Student: The target is a UPF0033 domain-containing protein from Gammaproteobacteria: MEILDLRNLHCPMPILKTKQALQKMNEGEEITVVTTDPHSEIDFKAFLGKTSNQLMKFWVKDGEYFFIIKKING

The starting antibody Fv is: VH: EVQLQESGPGLVQPSQSLSITCTVSGFSIELDELHWVRQSPGKGLEWLGVIKFLDITHYNAAFISRLSISKDNSKSQVFFKMNSLQTNDTAIYFCVREVYKDGLKAYWGQGTLVTVSA VL: DVLMTQTPLSLPVSLGDQASISCRSSQTLSHGNGDTYLEWYLQKPGQSPKLLIYKASDRASGVPDRFSGSGSGTDFTLKISRVEAADLGVYYCFQSFHPTETFGGGTKLEIK

Structure prediction before any mutation:
């Protein structure tokens, strides 16, 4: 499982870089994204809701936001 | 120099919809956050919502059922629509640019007064 | 929603006085990333609000050093060391951490 480290980036960079990573992935592959932007939960859920990709898991630890995202071709 | 200019109807009757266009000159808005804020004598400043990169939107919970924000990046325009206006929606409406490079709400339009009166 | 409570609602001063304005939030504005998402704005009569302070204590560009912000967590203060006529108007605190973003009710700085 690949980890995409987007800590210390603020909006819109975490979403932009996640979109770019997802474009390079094959269907069924998963990526773990970590961020520190305080709006990450609502921004990522809104972004993924506009796509076919699936949020598999979300959690927060010590001011860091973690997303496991599964690529689903739409 | 960055400039934001709101254009709205001035006077609206109760139960009608409000549409305001914010035109932004001198820069691209694609990566920025464009916020809407209003000011009324009874409630002061109220944050209403934001549109972000890829048209990600978030709205004040009190307005989510009747508010829609959209934009056209190629024209550098942001559109505010609010349904079911009542007299307590009388306010000055501002568009506000939060520049992606610094994350600061440093650029405010002059505001447009909307009066809701029967 | 995060409630932002400002005190006082009106603050009469003489020019040259120190002024102090309090803002209290119903939830912490300090994030584990090391930042505090509290801003101060001044709105002069007939003008749009202007950003003075961000991250609780950082002055925006062009803001004189007689303005200072302090605080963390839920309690915040804006101080003006020597009030000038140009400082009169309504001051608002604002939190940008929690969804729905919220303003305080305002503090009017005015001449005694």
């Amino acid at each position: 499982m690949e980890i995409l480290d987007l800590r210390n980036l603020h909006c819109p960079m975490p979403i932009l870089k996640t979109k770019q990573a997802l474009q390079k992935m094959n269907e069924g592959e998963e990526i773990t994204v970590v961020t520190t932007d305080p709006h990450s939960e609502i921004d990522f859920k809104a972004f993924l809701g506009k796509t076919s990709n699936q949020l598999m898991k979300f959690w927060v630890k010590d001011g860091e936001y973690f997303f496991i995202i599964k690529k689903i071709n739409g | 120099e960055v400039q934001l200019q709101e254009s709205g109807p001035g006077l609206v009757q109760p139960s009608q919809s409000l549409s305001i266009t914010c035109t932004v000159s001198g820069f691209s808005i694609e990566l920025d956050e464009l916020h809407w804020v209003r000011q009324s004598p009874g409630k002061g400043l109220e944050w209403l919502g934001v549109i972000k990169f890829l048209d990600i939107t978030h709205y004040n919970a009190a307005f989510i059922s009747r508010l829609s924000i959209s934009k056209d990046n190629s024209k550098s325009q942001v559109f505010f629509k609010m349904n079911s206006l009542q007299t307590n929606d009388t306010a000055i409406y501002f568009c506000v640019r939060e520049v992606y490079k610094d994350g600061l709400k440093a650029y405010w339009g002059q505001g447009t007064l909307v009066t809701v009166s029967a | 929603d995060v409630l932002m409570t400002q005190t006082p609602l009106s603050l009469p001063v003489s020019l040259g006085d120190q002024a102090s304005i309090s803002c209290r939030s119903s939830q912490t504005l300090s994030h584990g990333n090391g930042d505090t998402y509290l801003e101060w704005y001044l709105q002069k009569p007939g003008q749009s609000p202007k950003l003075l302070i961000y991250k609780a204590s950082d002055r925006a560009s062009g803001v004189p050093d007689r303005f200072s912000g302090s605080g963390s967590g839920t309690d915040f203060t804006l101080k003006i060391s020597r009030v000038e006529a140009a400082d009169l108007g309504v001051y608002y605190c604002f939190q940008s951490f929690h969804p729905t973003e919220t303003f305080g009710g305002g503090t009017k700085l005015e001449i005694k």

Tutor: All structures and binding effects here are model predictions, so experiments might show something different.

Student: Numbering each chain sequentially, with H: for heavy, L: for light and no prefix for the target, is H:K52→S + H:F53→Y + H:K101→I worth it?

Tutor: Probably not; binding is predicted to fall sharply. In CDR-H2, H:K52 forms a salt bridge with D43, while serine only grazes C11. H:Y53 keeps the phenylalanine's contacts with P12, I15 and L16, and H:I101, like the lysine, just brushes H10. H:Y100 also loses its packing on P12. The missing salt bridge is the likeliest cause, though the changes come together.

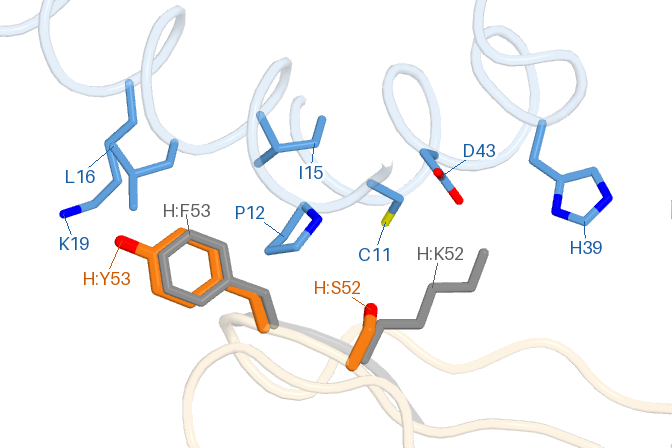
H:F53→Y and H:K52→S near P12, I15, L16 and D43, with old side chains gray, new ones orange and target residues blue. Only one of the repeated predictions is pictured each time, with dashes for its possible hydrogen bonds; the text counts only contacts that most of the models share.

Student: What happens to affinity with H:G103→N?

Tutor: Predicted affinity rises, making this the best design so far. The CDR-H3 glycine hardly reaches H10, whereas asparagine hydrogen-bonds to the backbone of C11. That bond plausibly outweighs the packing H:L54 loses on K19.

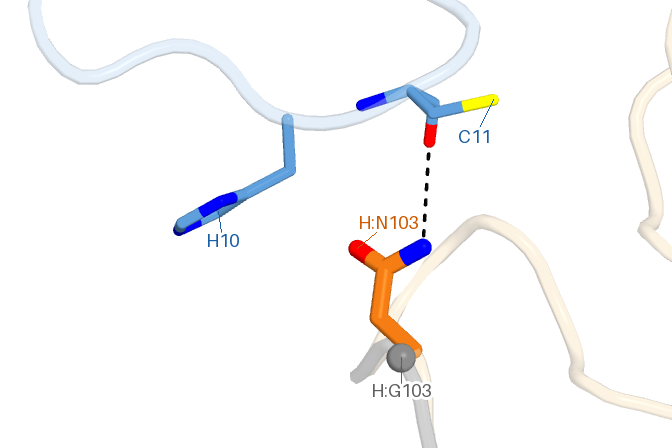
H:G103→N beside H10 and C11.

Student: Is binding enhanced by L:F97→S?

Tutor: No, it is predicted to be greatly diminished. This CDR-L3 phenylalanine rests on P38 and hydrogen-bonds to H39 through its backbone. Serine loses both interactions, although L:E101 now meets H39. A nonpolar side chain against the proline may hold that backbone in place.

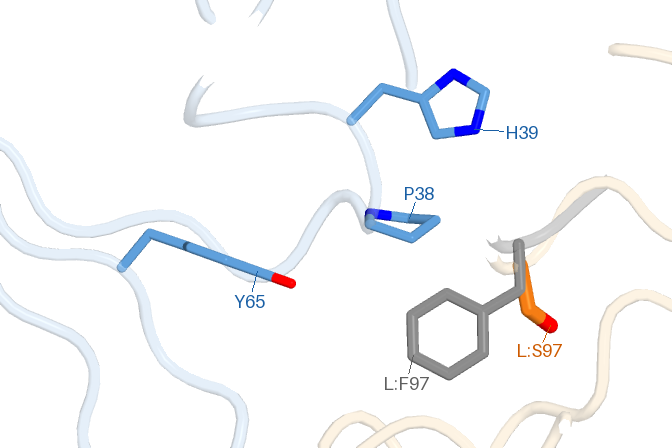
L:F97→S near P38, H39 and Y65.

Student: Is H:K52→R worth making?

Tutor: Probably not; a large loss of binding is predicted. Arginine keeps the salt bridge and packing with D43, adds contact with C11 and H39, and hydrogen-bonds to H39. Those contacts don't explain the loss, but positive charge alone seems insufficient here.

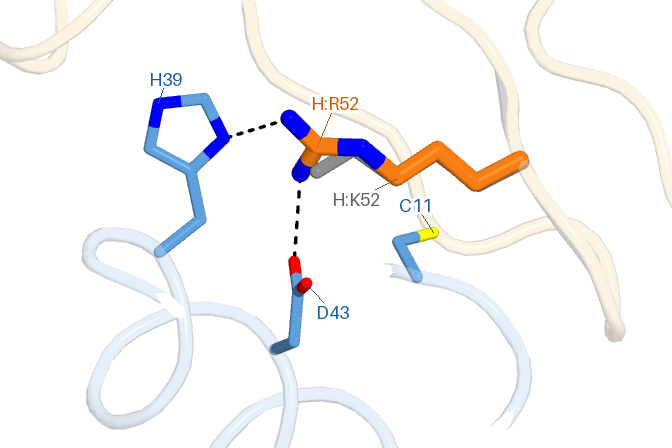
H:K52→R among C11, H39 and D43.

Student: What does H:E33→Y + H:I56→A do to affinity?

Tutor: Predicted affinity falls steeply. Beforehand, H:E33 in CDR-H1 lies against C11, and H:I56 in CDR-H2 covers the helical residues I15, A46 and F47. The candidate has no reliable pose, so its contacts are unknown. Tyrosine could crowd C11, or alanine could leave the hydrophobic patch uncovered.

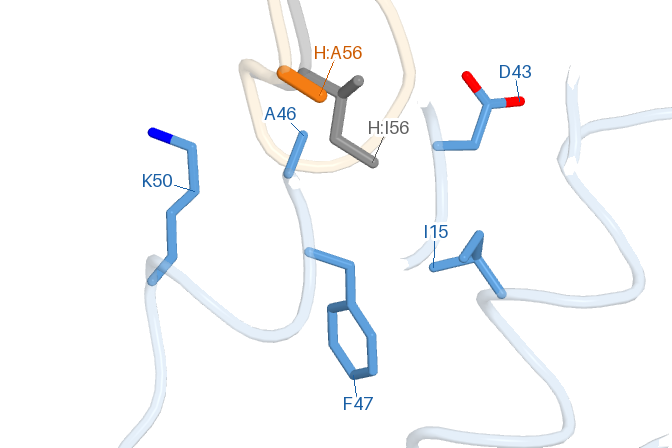
H:I56→A near I15, A46 and F47.

Student: Does L:P99→K enhance binding?

Tutor: No, modelled binding is diminished. Both proline and lysine sit against I42, so the contacts give no clear reason. Perhaps a charge suits that nonpolar neighbor poorly.

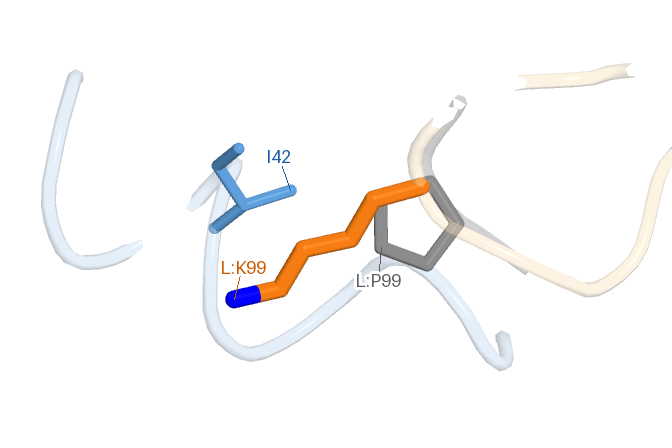
L:P99→K beside I42.

Student: I'm thinking about H:L54→M + L:F97→L. Worth it?

Tutor: Probably, yes. A gain in binding is predicted, and this becomes the best design so far. In CDR-H2, the longer, flexible methionine keeps the leucine's contact with F47 and also reaches K19. L:L97 preserves the P38 packing and the backbone bond to H39, so an aromatic ring appears unnecessary there. Either change could supply the gain.

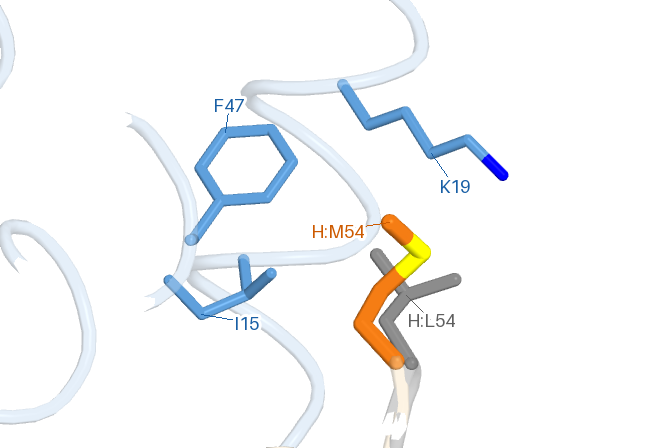
H:L54→M near I15, K19 and F47.

Student: What happens to affinity with L:H31→L + L:G32→N + L:N33→Q?

Tutor: It is predicted to drop a long way. In CDR-L1, L:H31 touches P38, G63 and Y65 and hydrogen-bonds to Y65; leucine retains only P38. L:N32 loses the glycine's faint contact with D62 and G63. L:N33 bonds to the backbone of T36, while the longer glutamine merely skims D62. The loop probably depends on precisely placed polar groups, though no single change can be blamed.

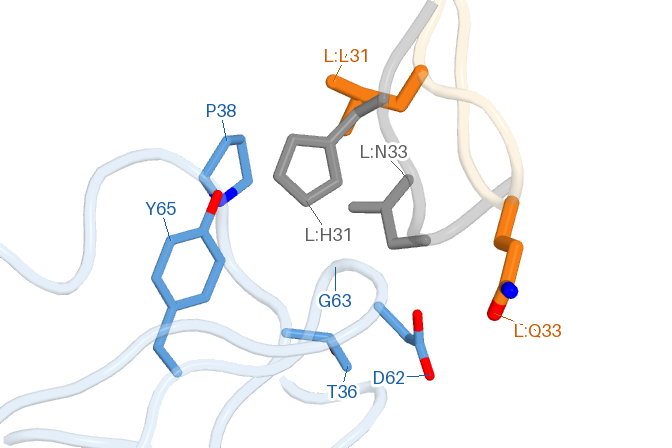
L:H31→L and L:N33→Q near T36, P38, D62 and Y65.

Student: Is binding enhanced by L:L97→G?

Tutor: No, the prediction is weaker binding. As with serine, the P38 packing and the backbone bond to H39 both go, and L:P99 settling against I42 apparently cannot compensate. This again suggests that the position needs nonpolar bulk.

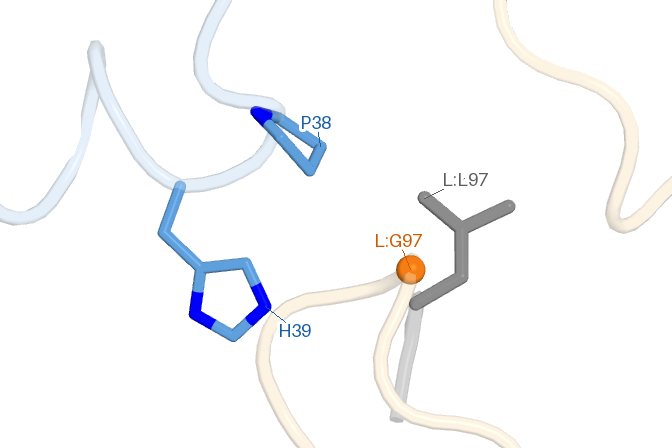
L:L97→G beside P38 and H39.

Student: Is H:F53→Y worth it on its own?

Tutor: Not for binding; no real change is expected, so phenylalanine stays. Either ring lies across P12, I15 and L16, and the hydroxyl adds no evident bond. That points to the other changes as the cause of the first candidate's loss.

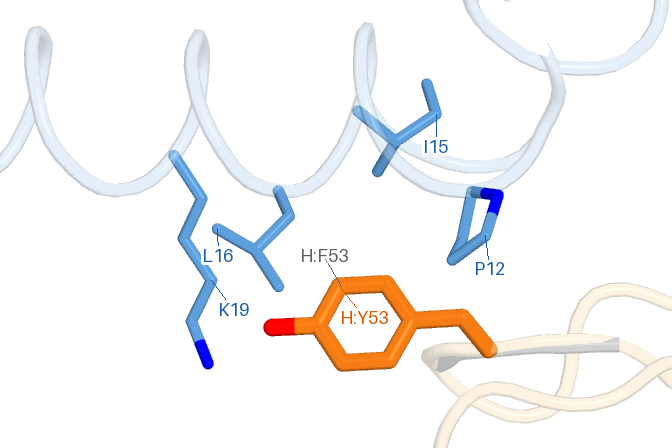
H:F53→Y against P12, I15, L16 and K19.

Student: How does affinity respond to L:Y37→F + L:P99→F?

Tutor: Predicted affinity falls. In CDR-L1, L:F37 rests on P38 just as tyrosine does. L:F99 trades the proline's light touch on I42 for packing on H39. These contacts don't account for the decline, though the ring may fit awkwardly in CDR-L3.

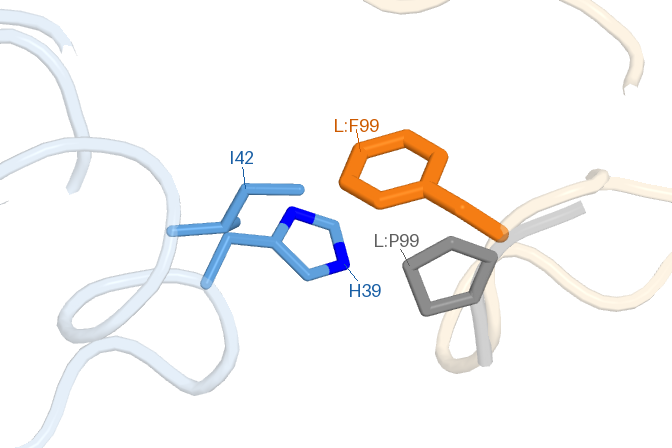
L:P99→F near H39 and I42.

Student: Does H:K52→H + H:M54→Q + H:K101→M enhance binding?

Tutor: No, binding is predicted to be much weaker, and no dependable pose emerges. Mostly uncharged histidine would be a poor replacement in the salt bridge to D43, and glutamine is more polar than the methionine lying on K19 and F47. H:K101 has no stable target contact to lose, so the CDR-H2 changes are the likelier causes.

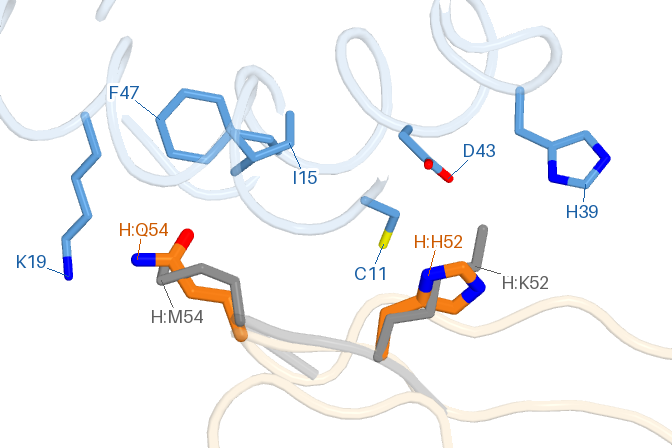
H:M54→Q and H:K52→H near K19, D43 and F47, with the variant laid onto the earlier design's pose.

Student: What about H:E33→S + L:P99→I + L:E101→F? Worth it?

Tutor: Probably, yes. Binding is predicted to improve, giving a new best design so far. In CDR-L3, L:P99 and L:E101 only graze I42 and H39 respectively, whereas both replacements pack against H39. H:S33 draws back from C11, and H:K52 now lies against it, giving up packing on D43 but keeping the salt bridge. L:S96 loses its backbone bond to H39. Nonpolar cover around H39 may drive the gain, but no change is isolated.

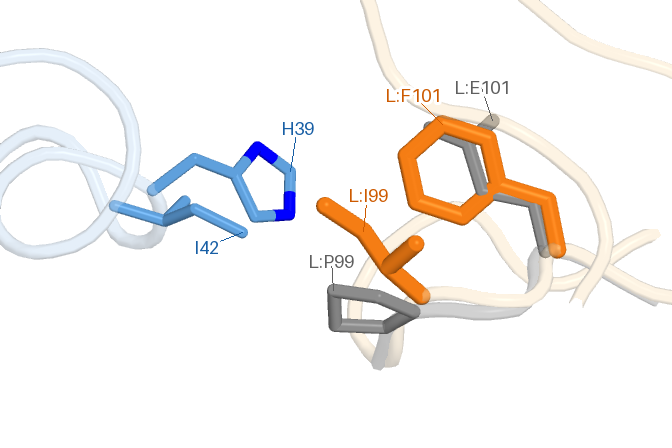
L:P99→I and L:E101→F near H39 and I42.

Student: What happens to affinity with H:K52→Q + H:H58→F + H:N103→F?

Tutor: Computed affinity falls sharply. H:Q52 loses the salt bridge and scarcely reaches C11 or D43. In CDR-H2, H:F58 still touches I42 but cannot make the histidine's hydrogen bond to D43, and H:I56 loses contact with D43 too. H:F103 trades the C11 backbone bond for packing on H10. Leaving the aspartate without its polar partners is a plausible cause.

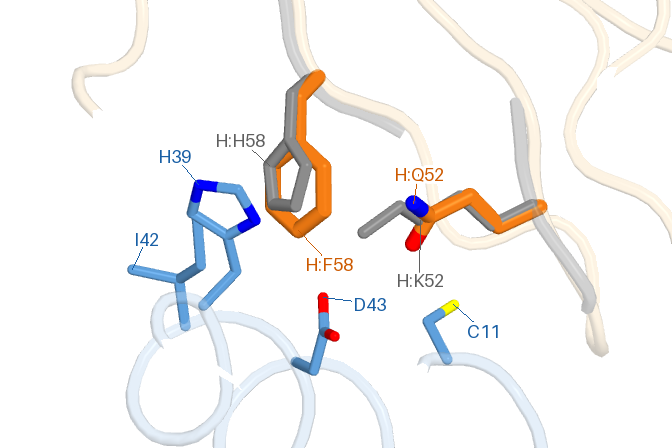
H:H58→F and H:K52→Q near C11, H39, I42 and D43.

Student: Is binding enhanced by H:D102→T + H:N103→G?

Tutor: No, it is essentially unaltered in the prediction, so neither change is kept. H:T102 brushes H10, where aspartate has no lasting contact. The asparagine's bond to C11 goes, but the backbones of H:G103 and H:Y100 bond to H10, while H:L31 gains L16 and H:F53 gains K19. CDR-H3 seems to have more than one way to hold this target loop.

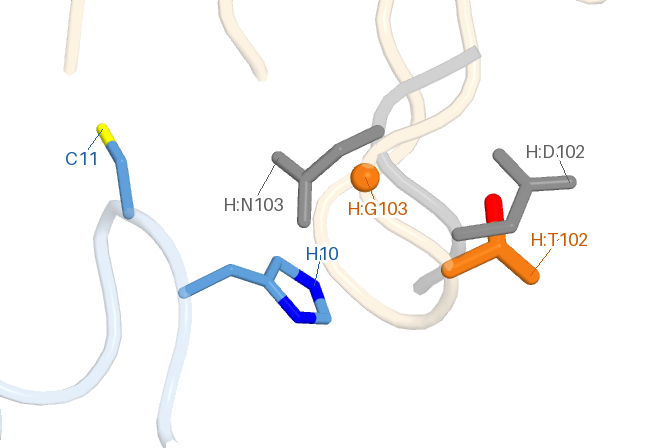
H:N103→G and H:D102→T beside H10 and C11.

Student: Is L:D35→Q + L:Y37→F worth making?

Tutor: Not for binding; little change is expected, and the pair is left out. L:Q35 loses the aspartate's slight contact with H10, L:F37 keeps the packing on P38, and H:N103 gains a hydrogen bond to H10. The tyrosine hydroxyl looks dispensable, hinting that L:P99→F is behind the earlier paired loss.

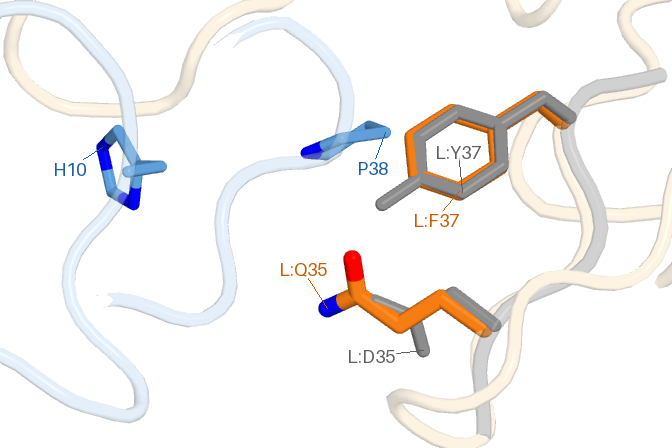
L:Y37→F and L:D35→Q near H10 and P38.

Student: Which design is best overall?

Tutor: The one carrying H:E33→S + H:L54→M + H:G103→N + L:F97→L + L:P99→I + L:E101→F. It is predicted to bind far better than the start, with a confidently modelled interface.

Its sequence is: VH: EVQLQESGPGLVQPSQSLSITCTVSGFSIELDSLHWVRQSPGKGLEWLGVIKFMDITHYNAAFISRLSISKDNSKSQVFFKMNSLQTNDTAIYFCVREVYKDNLKAYWGQGTLVTVSA VL: DVLMTQTPLSLPVSLGDQASISCRSSQTLSHGNGDTYLEWYLQKPGQSPKLLIYKASDRASGVPDRFSGSGSGTDFTLKISRVEAADLGVYYCFQSLHITFTFGGGTKLEIK

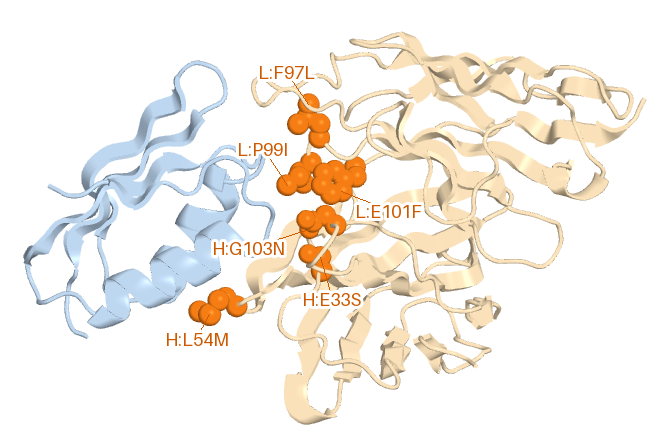
The final complex, with the target pale blue, the binder pale orange and side chains that differ from the start as orange spheres.

Student: So what does this target want from a binder?

Tutor: The predictions favor H:K52 and H:H58 as polar partners for D43. Every candidate replacing that lysine fares much worse, even with arginine. They favor hydrophobic cover nearby: an aromatic ring at H:53 over P12, I15 and L16, methionine at H:54 on K19 and F47, and isoleucine at H:56 on A46 and F47. CDR-H3 does well hydrogen-bonding to the H10–C11 loop, for instance through H:N103.

On the light chain, they favor leucine or phenylalanine at L:97 and a ring at L:37 against P38, with L:H31 and L:N33 bonding to Y65 and T36. L:I99 and L:F101 suit H39, at least alongside H:S33. They disfavor tiny residues at L:97, lysine and possibly phenylalanine at L:99, and combinations that strip the polar bonds from D43 or CDR-L1.